# Side-chain replacements in a minibinder against a DUF2384 protein

The target was a DUF2384 domain-containing protein from the Alteromonas/Salinimonas group.

Target sequence: MILANNPPAVVMKAFTWAYEELGLTSTEAAQILGISERGLRETALVGFEVASVESELQISFIKMYHLLYAMSDGDNDALLDWFNHYNPHLDVVPKQACTNLPGICYVSDYLQSLQSEPATPVPSMVTNSPLEQNEPEMVAR

Starting binder sequence: MSVKEWLREAVKKMEELLEKGEKEKMWILADSITDKIIELIRSGELSPEDQALLGEAIGLMAEAYAKSAIGDPQWKEIVKEVLNLIKKALQ

Predicted structure:
């Protein structure tokens, strides 16, 4: 069946784009998937089987990236700043947490909670993003 | 033809395939659309806003594919959103 040969590449391409936008190297991305950098390169145009562990990790990572992207409104500097710095609400650096499936899901659940909040006053939803939560340095506490 | 023109035609074809229920052909086209979006983003020709729309479209396409593979009917609505994002970015 031809279908199985094409659809996995969609996920691989999205994964590759997501990790490059987050500034990860191919070595780091391969570590997320639990494979070698060569293994990642060899699957670049074909991807992994839909039900595989690698595909699940990729989908979870892509979803995490999509949630972060939506929260940051496409501001790549804000994305990178949030991803690379300690977040006191998560008690981790998101990049360091996103090295395995539980960590990716942990970060995603947090990001999703920010998007799913009810129509509460706007300030902390989209524009006044968690970037200020990381270290508002604001003085006056 | 230009990448933008290709994508406009591809969106029309995708809408047609979605309406006809031609799921296999749709995902084959989705694979090519993903390639062209990445090529367009990396060309440096897009505004930051349009890049953000296309970036979101790439992620949602992958999510729709995964949902389709496990039989989750939400994949259709997600594909429609992907196509709307692409159209918006190409205005």
């Amino acid at each position: 069946m031809i279908l199985a040969n094409n659809p996995p590449a969609v996920v691989m391409k999205a994964f590759t784009w997501a990790y490059e936008e987050l500034g990860l190297t191919s070595t780091e991305a391969a570590q997320i998937l639990g494979i070698s950098e060569r293994g990642l390169r060899e699957t670049a145009l074909v991807g992994f089987e839909v039900a595989s562990v690698e595909s699940e990790l990729q989908i979870s990572f892509i979803k995490m990236y999509h949630l972060l992207y939506a929260m940051s409104d496409g501001d790549n500097d804000a994305l990178l700043d949030w991803f690379n710095h300690y977040n006191p609400h998560l008690d981790v650096v998101p990049k360091q947490a996103c090295t395995n499936l539980p960590g990716i899901c942990y970060v995603s659940d947090y990001l999703q909670s920010l998007q799913s909040e009810p129509a509460t006053p706007v300030p902390s939803m989209v524009t006044n993003s968690p970037l200020e939560q990381n270290e508002p340095e604001m003085v006056a506490r | 033809m230009s990448v933008k023109e290709w994508l406009r035609e591809a969106v029309k074809k995708m809408e047609e395939l979605l309406e006809k229920g031609e799921k296999e052909k749709m995902w084959i086209l989705a694979d090519s659309i993903t390639d062209k979006i990445i090529e367009l983003i990396r060309s440096g020709e897009l505004s930051p806003e349009d890049q953000a729309l296309l970036g979101e479209a790439i992620g949602l396409m992958a999510e729709a594919y995964a949902k389709s593979a496990i039989g989750d009917p939400q994949w259709k609505e997600i594909v429609k959103e992907v196509l709307n994002l692409i159209k918006k970015a190409l205005q």

All structures and binding effects described here were computed by a prediction model, and none was measured in a laboratory.

## The charged contacts of helix 2

The binder with D31E/R42E was predicted to fall far short of the starting design, which remained the current lead. Binder D31 had formed a salt bridge with target K13, and binder R42 with target E20. The variant could not be placed reliably on the target. Reversing the charge opposite E20 may have caused repulsion, but that effect could not be separated from lengthening the acid at position 31.

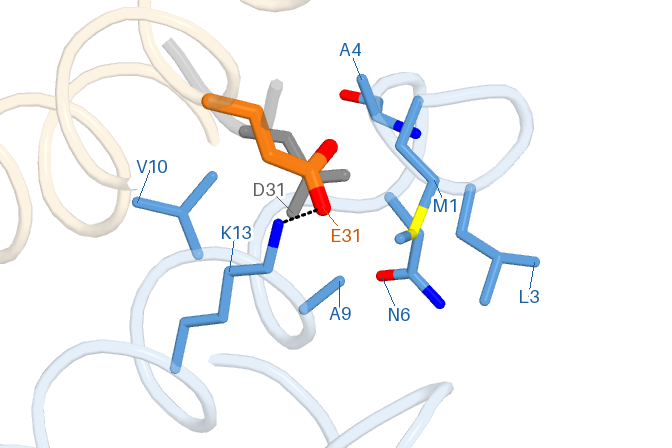
The D31E replacement, with the old side chain gray, the new one orange, and target residues including V10 and K13 blue. Here and below, any dashes link polar atoms that lie close in one sampled model; only those that persist from model to model count as bonds in the text.

## Packing along helix 3

The Y65L variant engaged the target less strongly in the model than the current lead did. Binder Y65 had rested against target P8 and V50, whereas leucine reached only V50. A broad aromatic ring probably spanned these nonpolar loop residues better.

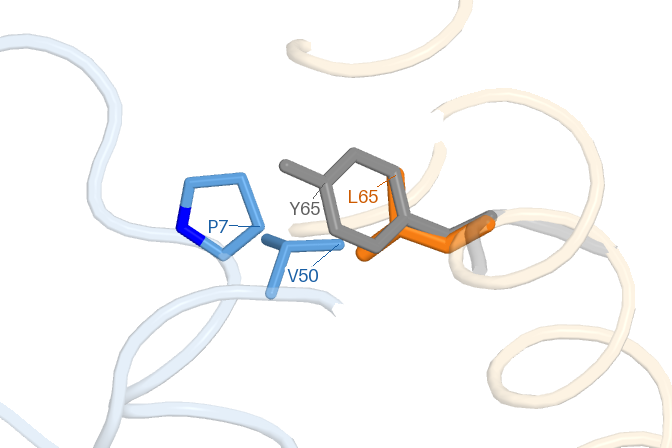
Binder Y65L beside target P7 and V50.

For the binder carrying A52L/G55F, predicted association was disfavored relative to the current lead. Binder A52 had packed against target Y69, and G55 had grazed target W17. No dependable pose emerged for the variant. A ring in place of glycine may have crowded the interface, although neither replacement was tested alone.

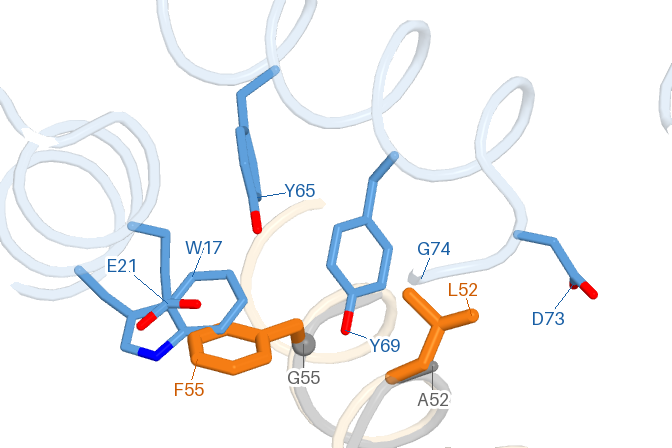
Binder A52L/G55F with target W17, E21, Y65 and Y69.

Modelling A52Y suggested much better binding, and this variant became the current lead. Where alanine had met only target Y69, tyrosine lay against H66, Y69 and A70. Its ring presumably covered more of this target helix, whose histidine and tyrosine offered flat surfaces suited to aromatic packing.

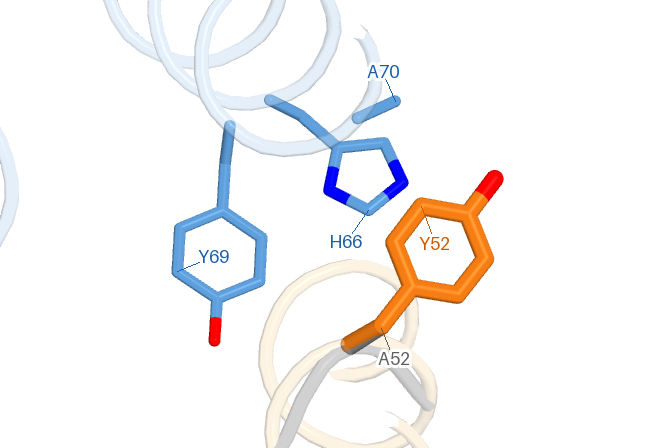
Binder A52Y against target H66, Y69 and A70.

## Facing the target helix from V10 to E21

Grafting D31F onto the current lead greatly loosened its predicted grip. Phenylalanine contacted target A9, V10 and K13 but could not keep the aspartate's salt bridge to K13. Elsewhere, binder T34, I38 and Y65 gained packing, while binder Y52 lost target H66 and binder A62 lost target V11. The new nonpolar contacts apparently did not repay these losses.

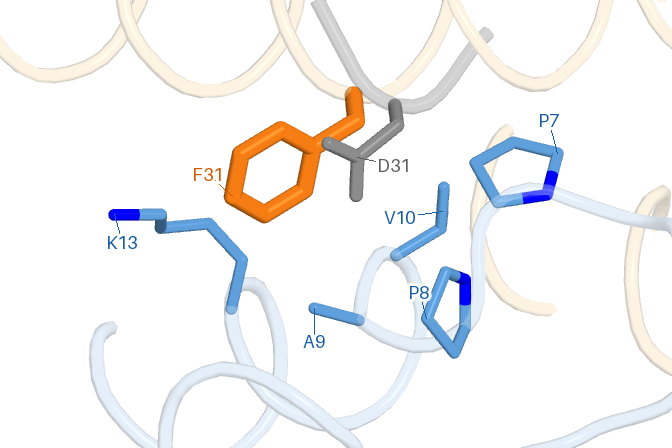
Binder D31F near target A9, V10 and K13.

The binder with R42N was predicted to underperform the current lead. Arginine had formed salt bridges from helix 2 to target E20 and E21, whereas asparagine only brushed E21. This acidic patch seemed to call for both reach and positive charge.

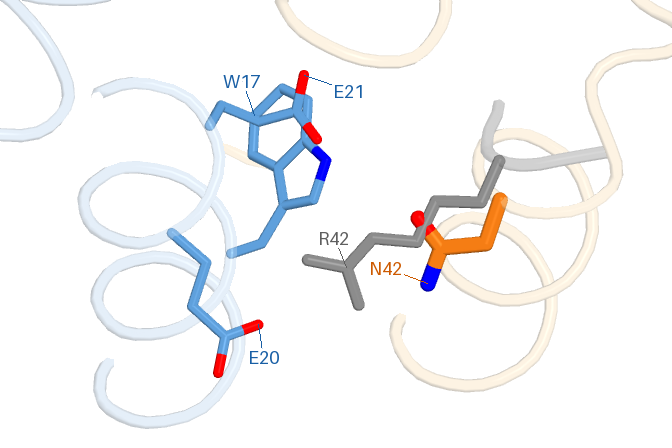
Binder R42N opposite target W17, E20 and E21.

The I41V variant was computed to engage the target less strongly than the current lead did. Isoleucine, also on helix 2, had leaned on target W17. Valine, shorter by one carbon, scarcely reached the ring, and binder Q51 also lost its contact with target Y69. The extra carbon probably helped bury the tryptophan.

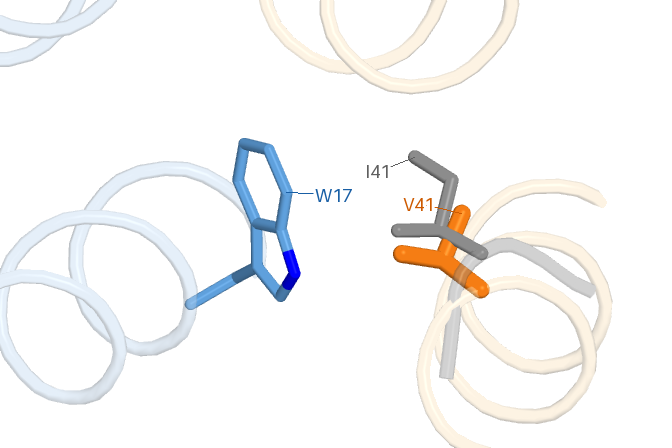
Binder I41V beside target W17.

For the binder carrying I58M, modelled association was strongly disfavored relative to the current lead. Both side chains packed from helix 3 against target A14 and W17, and binder E56 even gained a backbone hydrogen bond to target H66. The contacts did not explain the loss, though ordering a flexible methionine may have carried a cost.

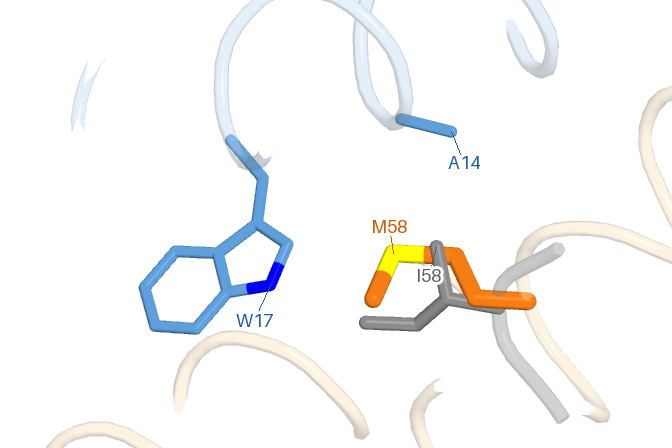
Binder I58M with target A14 and W17.

Modelling A62I suggested much poorer binding than that of the current lead. The small alanine on helix 3 had sat against target V11, and with isoleucine the model found no convincing arrangement of the complex. The larger side chain may have exceeded the available room.

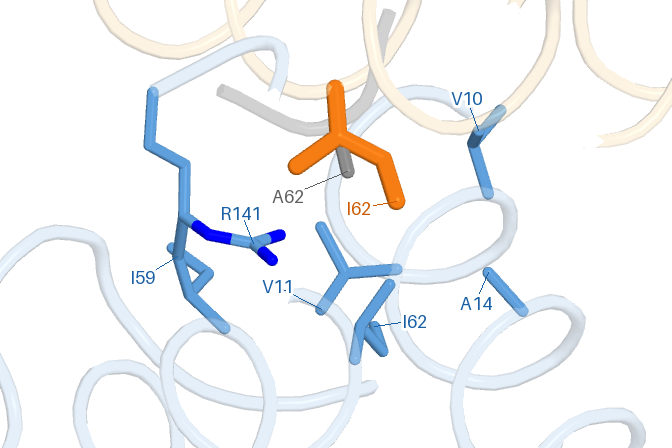
Binder A62I among target V10, V11, A14, I59 and I62.

## The middle of helix 3

Grafting E56G/I58L onto the current lead improved its predicted grip, and both replacements were carried forward alongside A52Y. Glycine gave up most of the glutamate's packing against target H66, while leucine kept target W17 but lost A14. The binder also shifted, bringing its T34 and I38 against target K13. The benefit may have come from this reseating, but it could not be assigned to either replacement alone.

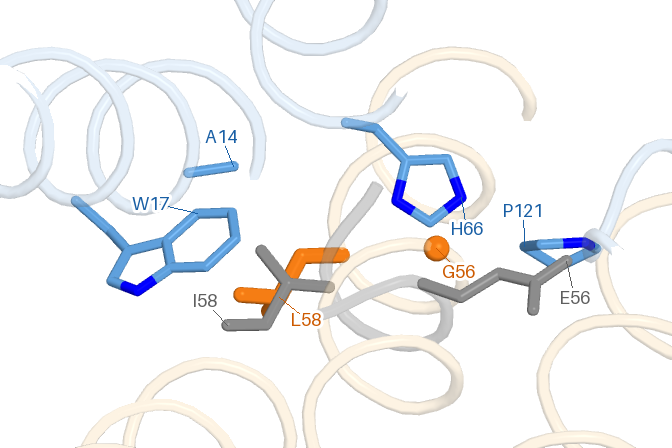
Binder E56G/I58L with target A14, W17 and H66.

The binder with L58F was predicted to underperform this new lead by a wide margin. Phenylalanine touched target A14 as well as W17, and binder A66 gained target I59. However, binder I38 parted from target K13, and binder R42 lost its salt bridge to E21. The bulky ring plausibly disturbed the fit of neighboring helix 2.

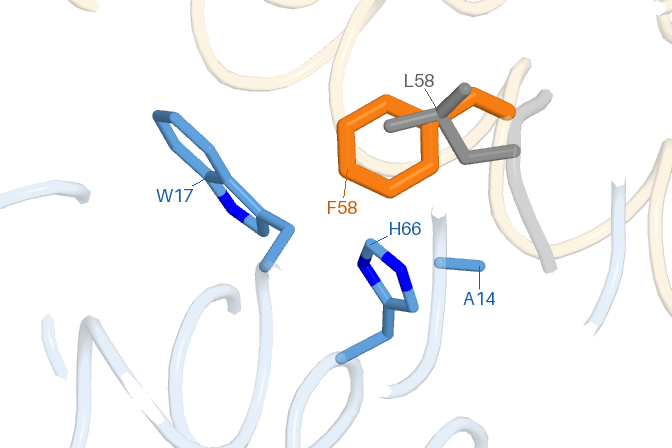
Binder L58F near target A14, W17 and H66.

The G55D variant engaged the target less strongly in the model than the current lead did. Glycine had only skimmed target W17 and H66. Aspartate hydrogen-bonded to target W17 and Y65 and packed against W17 and Y69, but brought its negative charge close to target E21. The binder moved, breaking the salt bridges from its R42 to E21 and from its E63 to target K63. Repulsion and displacement probably outweighed the new bonds.

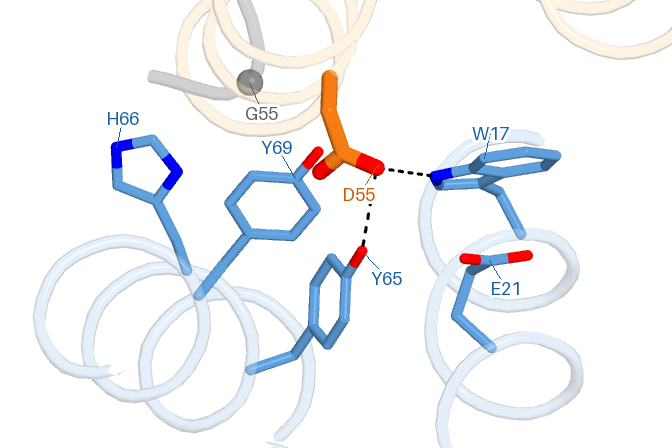
Binder G55D among target W17, E21, Y65 and Y69.

For the binder carrying G59Y, predicted association was favored over the current lead, and the replacement was kept. Glycine had hardly reached target I62, whereas tyrosine packed against both I62 and K63. Binder E63 exchanged its salt bridge with K63 for packing against target I59. The ring likely filled vacant space beside the isoleucine and the lysine's hydrocarbon stem.

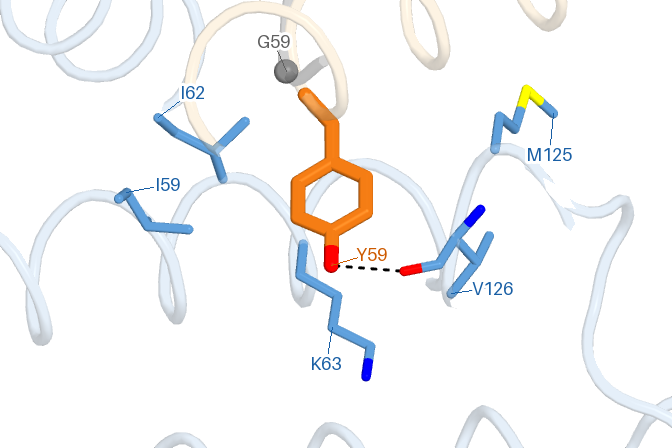
Binder G59Y beside target I59, I62 and K63.

Modelling G55R on this updated lead suggested much poorer binding. Unlike glycine, arginine packed against target W17 and Y69, hydrogen-bonded to target Y65 and Y69, and paired with E21. Yet the binder shifted and, despite some new packing elsewhere, its R42, Q51 and G56 lost their respective interactions with target E21, Y69 and H66. Since both charges fared poorly at position 55, limited space was the likelier common cause.

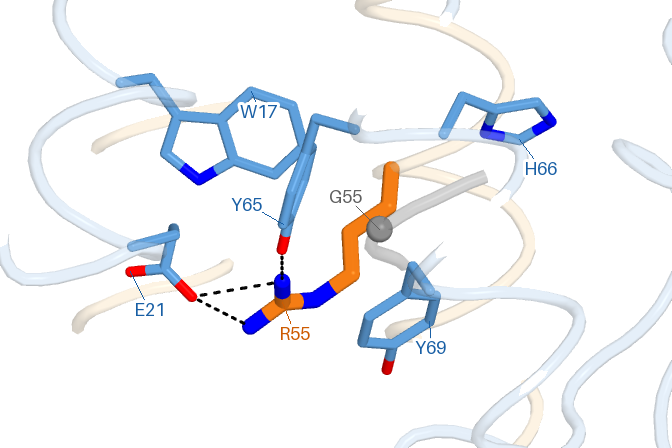
Binder G55R among target W17, E21, Y65 and Y69.

## From end to end of helix 3

Grafting Q51K onto the current lead left its predicted grip essentially unchanged, and the replacement was not kept. Glutamine had rested on target Y69, while lysine made only glancing contact in a shifted pose. That packing apparently contributed little by itself.

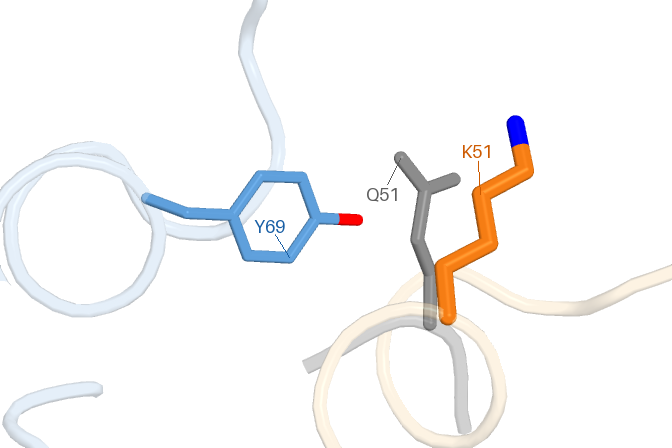
Binder Q51K next to target Y69.

The binder with I70S was predicted to roughly match the current lead, which stayed in place. Isoleucine had just grazed target A51 in a loop, and serine made no lasting contact. With so little buried there, a small polar residue seemed to serve equally well.

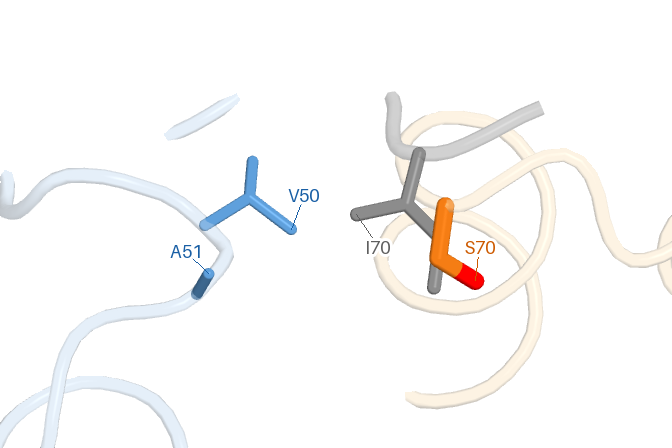
Binder I70S near target V50 and A51.

The L53E/Y65W variant was computed to engage the target about as strongly as the current lead did, and was set aside. Binder position 53 had no persistent target contact in either form. In the lead, binder Y65 lay against target P8, whereas tryptophan spread over P7, P8, V11 and V50, and a shift brought binder I28 onto target A4. The broader contact gave no net benefit, although opposing effects of the two replacements could not be excluded.

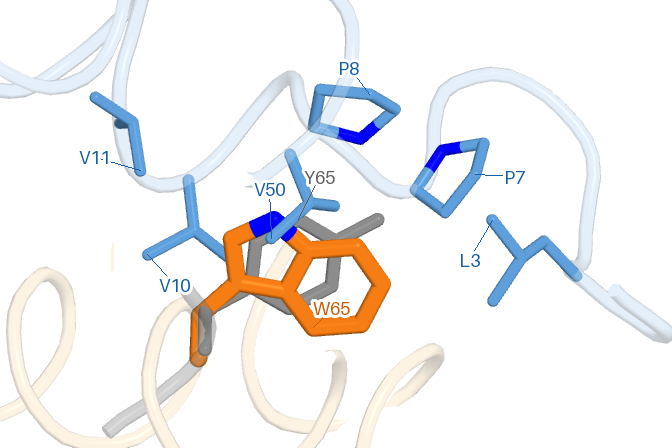
Binder Y65W with target P7, P8, V11 and V50.

For the binder carrying A62V, predicted association was on par with the current lead, so alanine was retained. Valine extended the contact from target V11 to V10, I59 and I62. In the adjusted pose, binder Y52 and E81 reached target A119 and P121, respectively, while binder E63 left I59. The site seemed to admit valine, although the larger isoleucine had fared badly in an earlier lead.

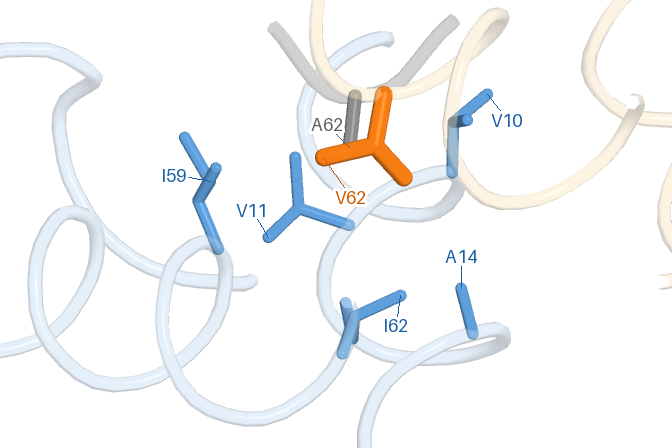
Binder A62V among target V10, V11, I59 and I62.

Modelling Y52A suggested essentially unchanged binding, and the current lead kept its tyrosine. Alanine held on to target Y69 but lost H66 and A70. Meanwhile the binder moved, placing its P48 against target G74 and its Y59 against target I59. These contacts may have compensated, suggesting that the large earlier benefit of Y52 depended on the surrounding sequence.

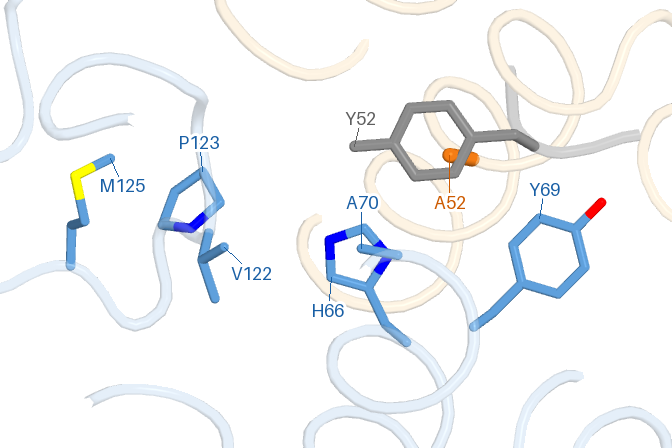
Binder Y52A beside target H66, Y69 and A70.

## The interface as a whole

The best design carried A52Y/E56G/I58L/G59Y and was predicted to bind far better than the starting design, with a confidently modelled interface.

Final binder sequence: MSVKEWLREAVKKMEELLEKGEKEKMWILADSITDKIIELIRSGELSPEDQYLLGGALYLMAEAYAKSAIGDPQWKEIVKEVLNLIKKALQ

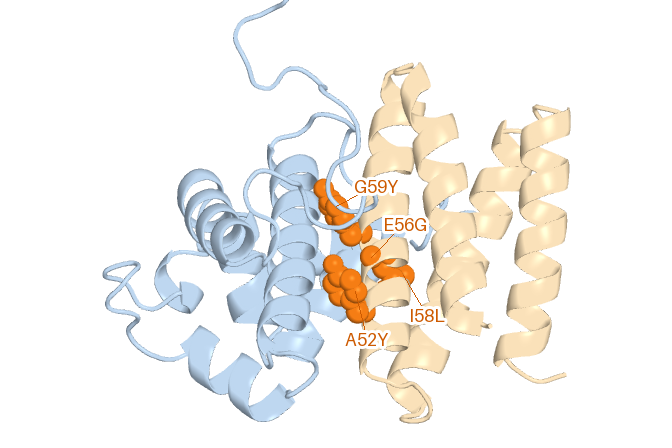
The final complex, with the target pale blue, the binder pale orange, and side chains that differ from the start as orange spheres.

On binder helix 2, the predictions favored hydrophobic packing flanked by complementary charges. I38 and I41 covered target W17, the acids D31 and D35 paired with target K13, and the long, basic R42 reached target E20 and E21.

On helix 3, they favored a branched aliphatic residue at 58 against target W17, with leucine preferred when introduced together with G56. Tyrosine at 59 suited target I62 and K63. Tyrosine at 52 suited target H66, Y69 and A70, although it was dispensable in the final sequence. Binder position 55 did best as glycine, 62 as alanine or valine against target V11, and 65 as an aromatic residue near target P8. Positions 51 and 70 tolerated the polar replacements tried.

The predictions argued against removing the binder's charges at 31 or 42, shortening I41, placing methionine or phenylalanine at 58, or adding a side chain at 55. Extra contacts alone were a poor guide, particularly when they came at the expense of the salt bridges to target K13 and E21.